# Mutating a nanobody against a multicopper oxidase domain-containing protein

The starting design is a nanobody (VHH) that sits across several strands and neighbouring loops of its target, a multicopper oxidase domain-containing protein from Hyphomicrobiales. Every structure here, and every gain, loss or tie in binding, is a computational estimate rather than a measurement.

Target sequence, possibly a single domain: MRSGGGAIAKISDQGEMQPALDLALEARLKSLTIFPEIAVSRTEMVMLTGGGADYQWGLNGKSSMHDVLFTVREGERYEVMFHNMTGMAHPMHLHGHYFKVVGIGGRRLDGAVRDTILVPVNEMVTIQFDANNPGTWAFHCHHIYHMNSGMMGAIAYASAA

Starting nanobody: EVQLVESGGGLVQTGGSLRLSCTASGSTFGGNAAGWYRQVPGTQYELVAGIARGDATSYEDSVKGRFTISRDNAKNTLYLQMNSLKPEDTGMYYCAGRLGGQDGSSWGQGTQVTVSS

Here is the predicted structure of the unmutated complex.
């Protein structure tokens, strides 16, 4: 899902449909996303690493789609705790899923549903998502230089037993 | 030069306790993010416990209630208190953290923990 903005079809001549009305509809659709309180099956921890003299970035030492950060089972709720152990903030993006921000530092939140969250320097940010889209999906820093230099990994769905 | 050195590993019986230490030299932990990893033989590294700004802590599910991460800024040392140890806790334990105002992370060389049944 794209966040708003950009020079795409929304700028094209859409007749009487106003850009503001389209944005309001998109906001209502996002606000209507149901994210019920259910039990978390597992908590996964992801440490953002790198950025030193070697200019190598990582997630728990993993750097590509071939490196699985963790495995999920369809139908379960997962919690992910990010720990930023680098000298800069990183916007973390999950493909194929939306997540709710449920914590910053030690504080629990009833946060927004989104697909990208900024993790500040030295901070812990906690999200929850539902494993509802089988496949192998990228989880990476949305900053292109960081992604291309290793701040990228995959979430894989376990095979049915 | 900035370095992390782990200590406190060893052989212990099931149900026993160990306290791992990680001392930084050349810089300080301060309020920076840090954590403990382990590698269980035949597996990949896993993050066991983390500590962040404001001393917010997090733990892998299998160690919650048994392990406690903490730090002592006066001694520039990160700790992992491990209680009620189980054979599956056996592995090499690594300290990692951001030190001082460094842009990157530093890693230790590890300390072996072996839990006998």
């Amino acid at each position: 899902m794209r966040s708003g903005g950009g020079a795409i079809a929304k700028i094209s001549d859409q007749g009487e449909m106003q850009p503001a009305l389209d944005l309001a509809l998109e906001a209502r659709l996002k606000s209507l996303t149901i994210f019920p309180e259910i039990a978390v099956s597992r908590t996964e921890m992801v440490m953002l690493t790198g950025g030193g003299a070697d200019y190598q970035w990582g997630l728990n030492g993993k750097s590509s789609m071939h490196d699985v950060l963790f495995t999920v089972r369809e139908g379960e709720r997962y919690e992910v705790m990010f720990h930023n152990m680098t000298g800069m903030a990183h916007p973390m993006h999950l493909h194929g899923h939306y997540f709710k921000v449920v914590g910053i530092g030690g504080r629990r939140l009833d946060g927004a549903v989104r697909d990208t969250i900024l993790v500040p320097v030295n901070e812990m940010v906690t999200i929850q998502f539902d494993a509802n889209n089988p496949g192998t999906w990228a989880f990476h820093c949305h900053h292109i230089y960081h992604m291309n230099s290793g701040m990228m990994g995959a979430i894989a769905y376990a095979s049915a037993a | 030069e900035v370095q992390l050195v782990e200590s406190g590993g060893g052989l212990v019986q099931t149900g026993g306790s160990l306290r791992l230490s990680c001392t930084a030299s050349g810089s300080t932990f301060g309020g920076n993010a840090a954590g403990w990893y382990r590698q269980v033989p035949g597996t990949q590294y896993e993050l066991v416990a983390g500590i962040a700004r404001g001393d917010a802590t997090s733990y892998e599910d299998s160690v919650k209630g048994r392990f406690t991460i903490s730090r002592d800024n006066a001694k520039n040392t990160l700790y992992l208190q491990m209680n009620s140890l189980k054979p599956e806790d056996t592995g090499m334990y690594y300290c990692a953290g951001r030190l001082g105002g460094q842009d990157g992370s530093s890693w230790g060389q590890g300390t072996q923990v072996t839990v006998s049944s």

Numbering is sequential along each chain, with no antibody scheme. In the binder's CDR1, N32 and A33 meet target N122, and A33 also touches target M85. In CDR2, R53 forms a salt bridge with target E123, and S58 hydrogen-bonds to target H83. CDR3 lays R98 along target M85, T86 and G87, while framework L47 rests on target M45 and M47.

Each step mutates the parent, meaning the best design so far, and is judged against it.

## Step 1: A33T

For the A33T variant, the predicted binding affinity improves. In CDR1, alanine touches target M85 and N122 and hydrogen-bonds to N122 through its backbone. Threonine keeps that bond, packs against target M47, N84 and M85, and adds a hydrogen bond to the N84 backbone. Its methyl and hydroxyl groups probably suit a spot where methionines flank exposed backbone.

Elsewhere, binder S58 gains packing against target H83, and binder Y37 loses its hydrogen bond to target N60. A33T is carried forward.

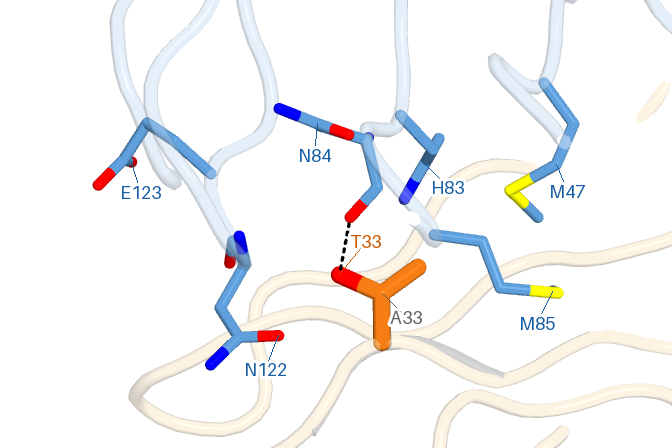
A33T among target M47, H83, N84, M85 and N122, with the old side chain gray, the new one orange and target residues blue. In every panel, a dashed line is a polar contact in that particular model; a bond that most other predictions lack is treated as absent in the text.

## Step 2: R98G

The R98G variant is predicted to bind the target much worse. The long CDR3 arginine lies along target M85, T86 and G87, and with glycine the binder can no longer be placed reliably. Removing the side chain probably uncovers this target loop and may also loosen CDR3. R98 stays.

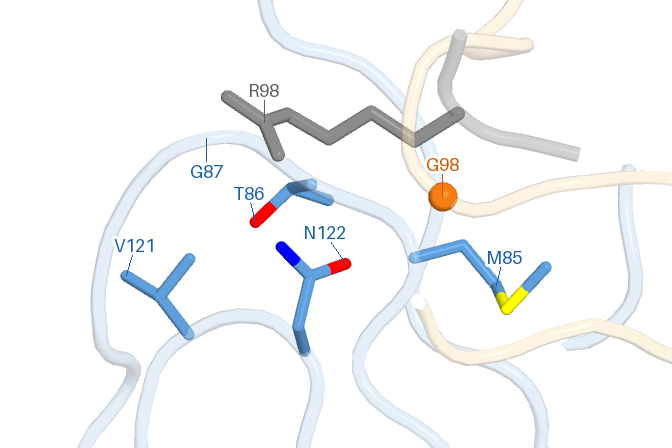
R98G beside target M85, T86, G87, V121 and N122.

## Step 3: Y59E and G100A

Relative to the parent, Y59E with G100A seems to favor complex formation in the model. In CDR2, Y59 only grazes target M45, and glutamate is similarly peripheral, near target T43, M45 and M81. CDR3 position 100 makes no lasting target contact before or after.

Binder R98 gains a hydrogen bond to target N122. Meanwhile, binder Y37 and S58 lose packing against target M47 and H83, respectively, and binder D103 loses its backbone bond to target G87. These contacts do not readily explain the gain, and neither mutation can be credited alone. Both are carried forward.

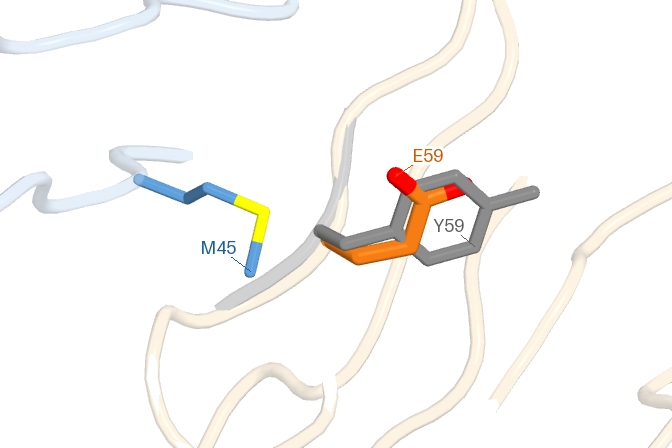
Y59E near target M45.

## Step 4: G35H and G97V

For the variant with G35H and G97V, the computed affinity declines sharply. In the parent, G35 of CDR1 lies at the edge of contact with target M47 and M85, as does G97 of CDR3 with M85. The variant has no dependable binding position. Larger side chains may crowd the methionines or disturb the nanobody's own packing, but either mutation could be responsible. Both glycines stay.

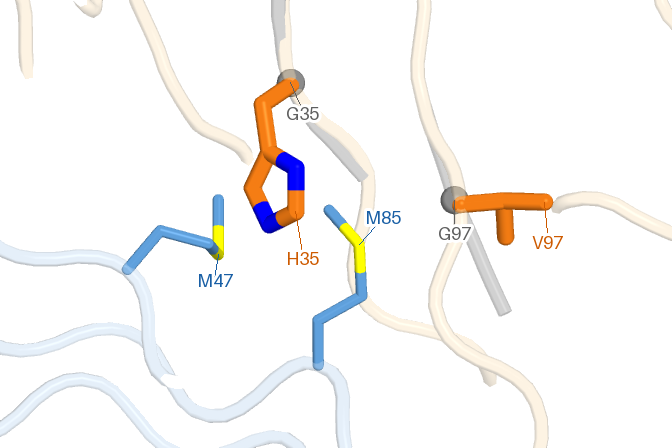
G35H and G97V near target M47 and M85, with the variant laid onto the parent's pose.

## Step 5: A52T

The A52T variant is expected to bind the target worse. This CDR2 alanine rests against target E123 and M124. Threonine keeps those contacts and adds hydrogen bonds to the target backbone at N122 and E123. Binder S105 also gains a bond to the target M85 backbone, while binder D61 loses one to target T43.

Added hydrogen bonds do not guarantee a gain, and here the branched side chain may fit awkwardly. The parent is unchanged.

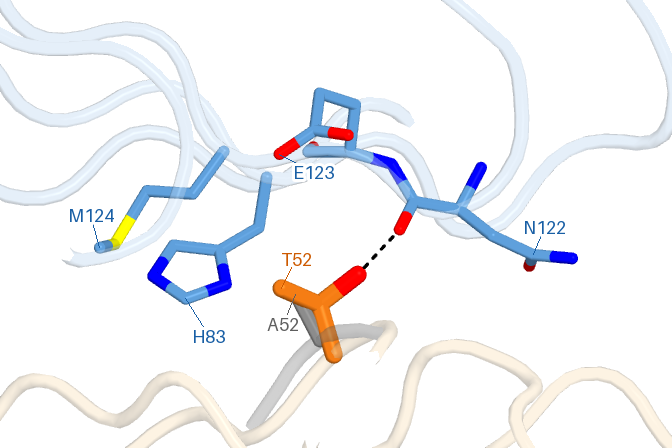
A52T beside target H83, N122, E123 and M124.

## Step 6: T33A

Relative to the parent, T33A is predicted to strongly disfavor complex formation. The reversion removes the groups that reach target M47 and bond to the target N84 backbone, and the modelled complex becomes uncertain. This supports the reading of step 1, although the contacts do not explain why alanine is so costly now that E59 and A100 are present. T33 stays.

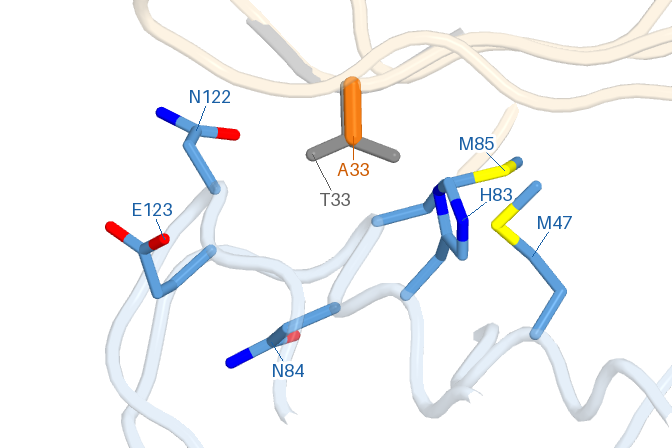
T33A among target M47, H83, N84, M85 and N122.

## Step 7: R53K

For the R53K variant, the predicted affinity holds roughly steady. Lysine reproduces what arginine does in CDR2: backbone pairing and packing with target N122, and a salt bridge to target E123. Either long, positive side chain appears to serve.

Elsewhere, binder T33 gains a bond to the target N122 backbone and binder Y37 regains contact with target M47, while binder D61 loses a bond to target T43. With no clear benefit, R53 stays.

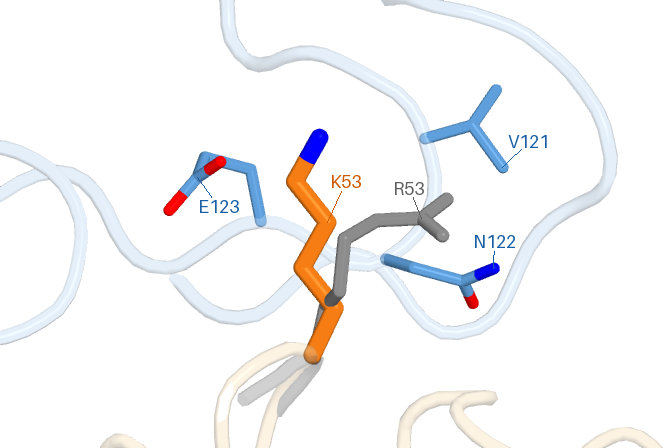
R53K next to target V121, N122 and E123.

## Step 8: S58T

The S58T variant binds the target much worse in the model. Serine, in CDR2, sits against target M45 and M81 and hydrogen-bonds to target H83. Threonine touches target M81, H83 and M124 but lacks that bond, and binder R98 loses its bond to target N122. New contacts from binder T33, Y37 and S105 do not compensate. The extra methyl group plausibly turns the hydroxyl away from the histidine. S58 stays.

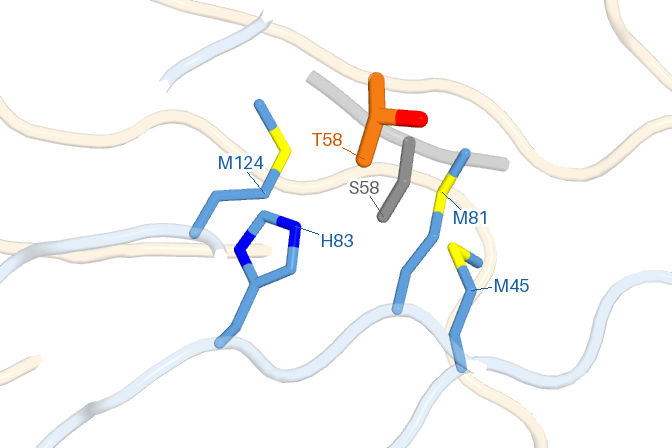
S58T among target M45, M81, H83 and M124.

## Step 9: S105Y

Relative to the parent, S105Y seems to strongly disfavor the modelled complex. The small CDR3 serine tucks against target M85, whereas the tyrosine variant settles into no trustworthy arrangement. Aromatic rings often pack well with methionine, but this site probably lacks room for one. S105 stays.

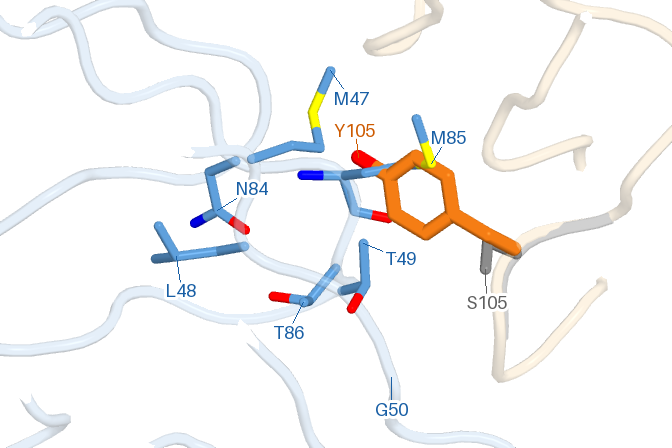
S105Y near target M47, T49, G50 and M85, with the variant laid onto the parent's pose.

## Step 10: T33M

For the T33M variant, the expected affinity falls steeply. Threonine fits among target M47, N84 and M85, but with methionine the binder's placement is unresolved. Methionine is longer and has no hydroxyl to offer the target N84 backbone. Taken with the alanine result, this suggests that the site needs both compact bulk and a polar group. T33 stays.

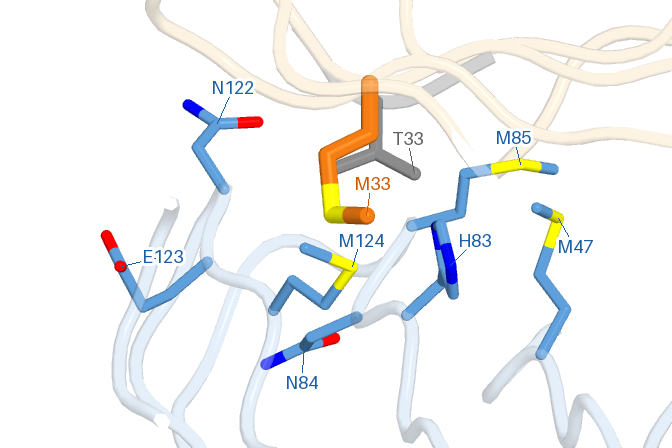
T33M among target M47, H83, N84, M85 and N122.

## Step 11: N32L

The N32L variant is predicted to bind the target far worse. The CDR1 asparagine both touches and hydrogen-bonds to target N122, while leucine, similar in size but nonpolar, only touches it. Binder R98 also loses its bond to N122, and binder D61 loses one to target T43, although binder S58 and S105 gain contacts. Depriving the target's amide of polar partners is a likely cost. N32 stays.

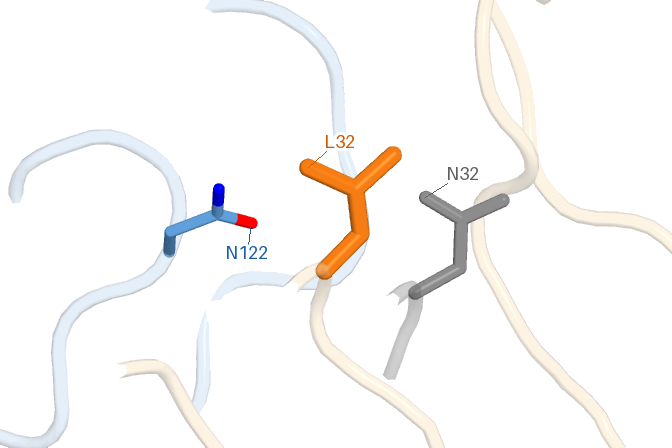
N32L beside target N122.

## Step 12: G31D and A56Y

Relative to the parent, G31D with A56Y is computed to disfavor complex formation. CDR1 position 31 only brushes target N122 with either residue. In CDR2, A56 lies against target G105 and M124, and tyrosine extends that contact to target G106.

Binder W107 gains contact with target G61 and binder S105 bonds to the target M85 backbone, while binder D61 loses a bond to target T43. The contacts offer no clear cause, and the mutations' effects cannot be separated. Neither is kept.

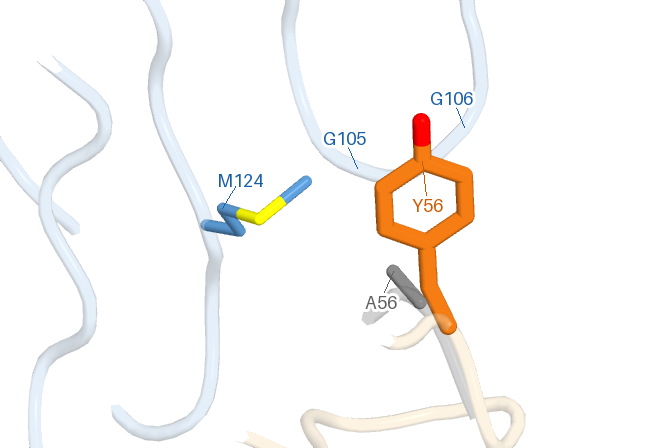
A56Y against target G105, G106 and M124.

## Step 13: R98I

For the R98I variant, the modelled affinity drops greatly. In this parent, arginine covers target M85, T86 and G87, and hydrogen-bonds to target N122 and the backbone of M85 and T86. Isoleucine's side chain cannot make such bonds, and no convincing complex emerges. Since glycine also fares badly, arginine's reach and polar tip probably matter more than bulk alone. R98 stays.

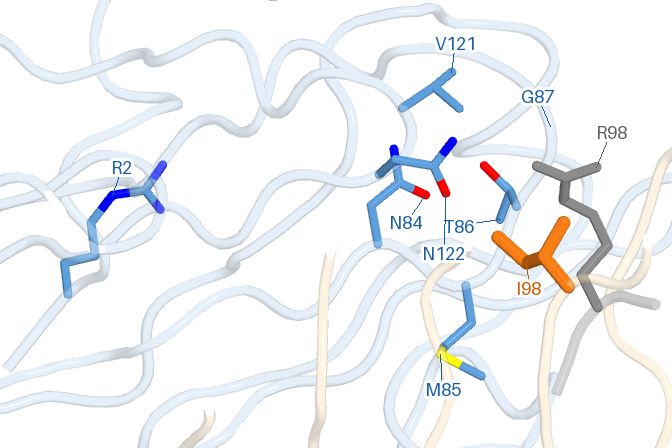
R98I near target M85, T86, G87 and N122.

## Step 14: A52S

The A52S variant is expected to bind the target better. Serine preserves alanine's packing against target E123 and M124 and adds a hydrogen bond to target H83. Binder T33 also gains a bond to the target N122 backbone.

Threonine offers a hydroxyl here too, but in step 5 it bonds to the target backbone instead. Without the methyl branch, serine may be free to face the histidine. A52S is carried forward.

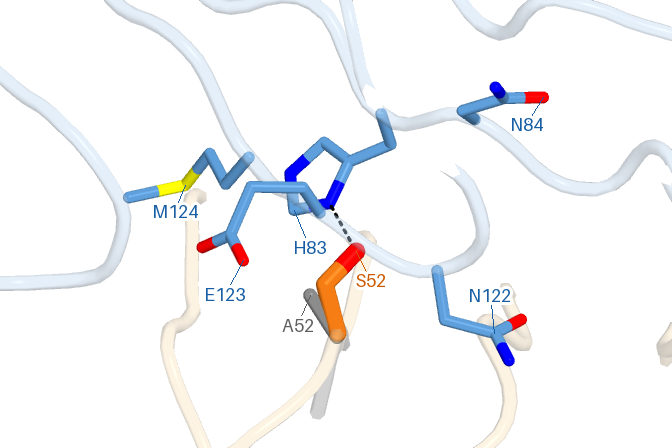
A52S beside target H83, N84, N122, E123 and M124.

## Step 15: G50Y

Relative to the parent, G50Y is predicted to weigh heavily against complex formation. Binder G50, in CDR2, lies just within reach of target M45, M47 and H83. With tyrosine, the model finds no credible way to seat the binder. What looks like a gap to fill is probably too shallow for a ring. The glycine stays.

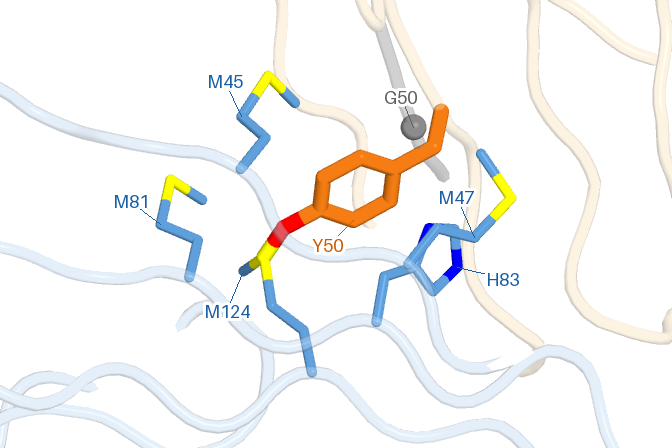
G50Y facing target M45, M47, M81, H83 and M124.

## Step 16: D103I

For the D103I variant, the computed affinity is about unchanged. The CDR3 aspartate skims target G50, G51, G52 and G87, while isoleucine settles against target G52. Trading a charge for a hydrophobic contact makes little difference, which suggests a tolerant position at the rim. D103 stays.

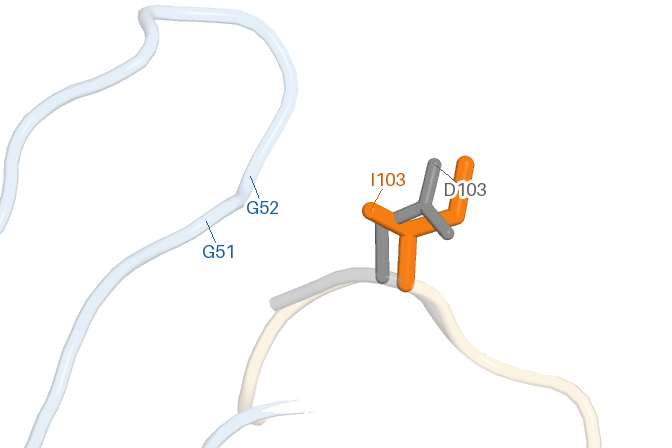
D103I near target G51 and G52.

## Step 17: S52Q

The S52Q variant is predicted to bind the target worse. Serine bonds to target H83 and nestles against target E123 and M124. With glutamine, the binder adopts a different pose, in which this residue meets target T49 and M85. The longer side chain probably does not fit the original site, despite being polar. S52 stays.

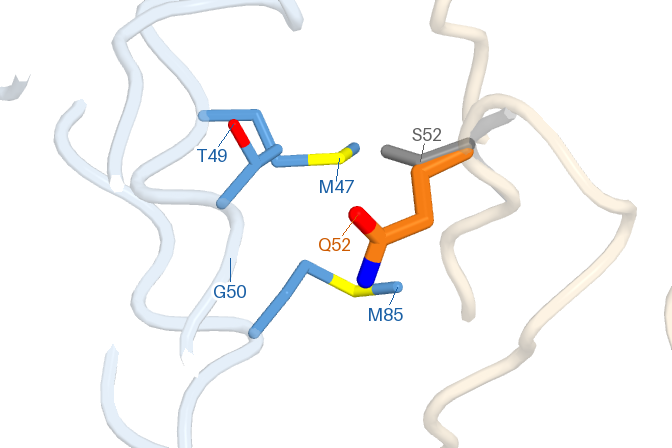
S52Q near target M47, T49, G50 and M85, with the parent laid onto the new pose.

## Step 18: I51Y and A56L

Relative to the parent, I51Y with A56L seems to strongly disfavor complex formation in the model. In the parent's CDR2, I51 grazes target H83, and A56 rests on target G105 and M124. The variant sits differently, with Y51 just reaching target M47 and L56 making no consistent contact. Added bulk may displace CDR2, but neither mutation is tested alone. Neither is kept.

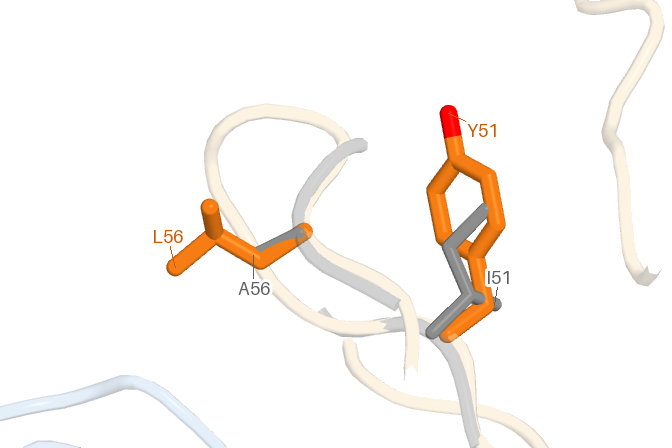
I51Y and A56L, with the parent laid onto the new pose and no target residue close enough to draw.

## The final design

The best design comes from step 14 and carries A33T, A52S, Y59E and G100A. It is predicted to bind far better than the starting nanobody, and its interface is modelled with confidence.

Final nanobody: EVQLVESGGGLVQTGGSLRLSCTASGSTFGGNTAGWYRQVPGTQYELVAGISRGDATSEEDSVKGRFTISRDNAKNTLYLQMNSLKPEDTGMYYCAGRLAGQDGSSWGQGTQVTVSS

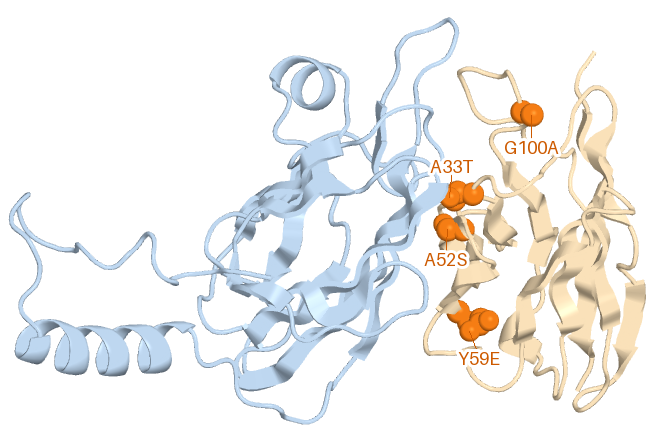
The final complex, with the target pale blue, the binder pale orange and side chains that differ from the start as orange spheres.

## What this target wants from a binder

The predictions favor compact polar side chains that find hydrogen-bond partners among the target's methionines. Binder T33 packs against target M47 and M85 while bonding to the backbone of target N84 and N122. Serines at binder positions 52 and 58 both bond to target H83, and framework L47 covers target M45 and M47.

Around this centre, they favor an amide at binder position 32 for target N122, and arginine at 98 for both N122 and the target loop from M85 to G87. Arginine or lysine at binder position 53 pairs with target E123, and binder position 103 accepts aspartate or isoleucine. Binder E59 and A100 are supported only as a pair.

In the binder, the predictions argue against threonine at 52 or 58, glutamine at 52, nonpolar replacements at 32, 33 or 98, and tyrosine at 50 or 105. Paired enlargements at 35 and 97, 31 and 56, or 51 and 56 also fare poorly. On this surface, a small, well-placed hydroxyl appears to be worth more than added bulk.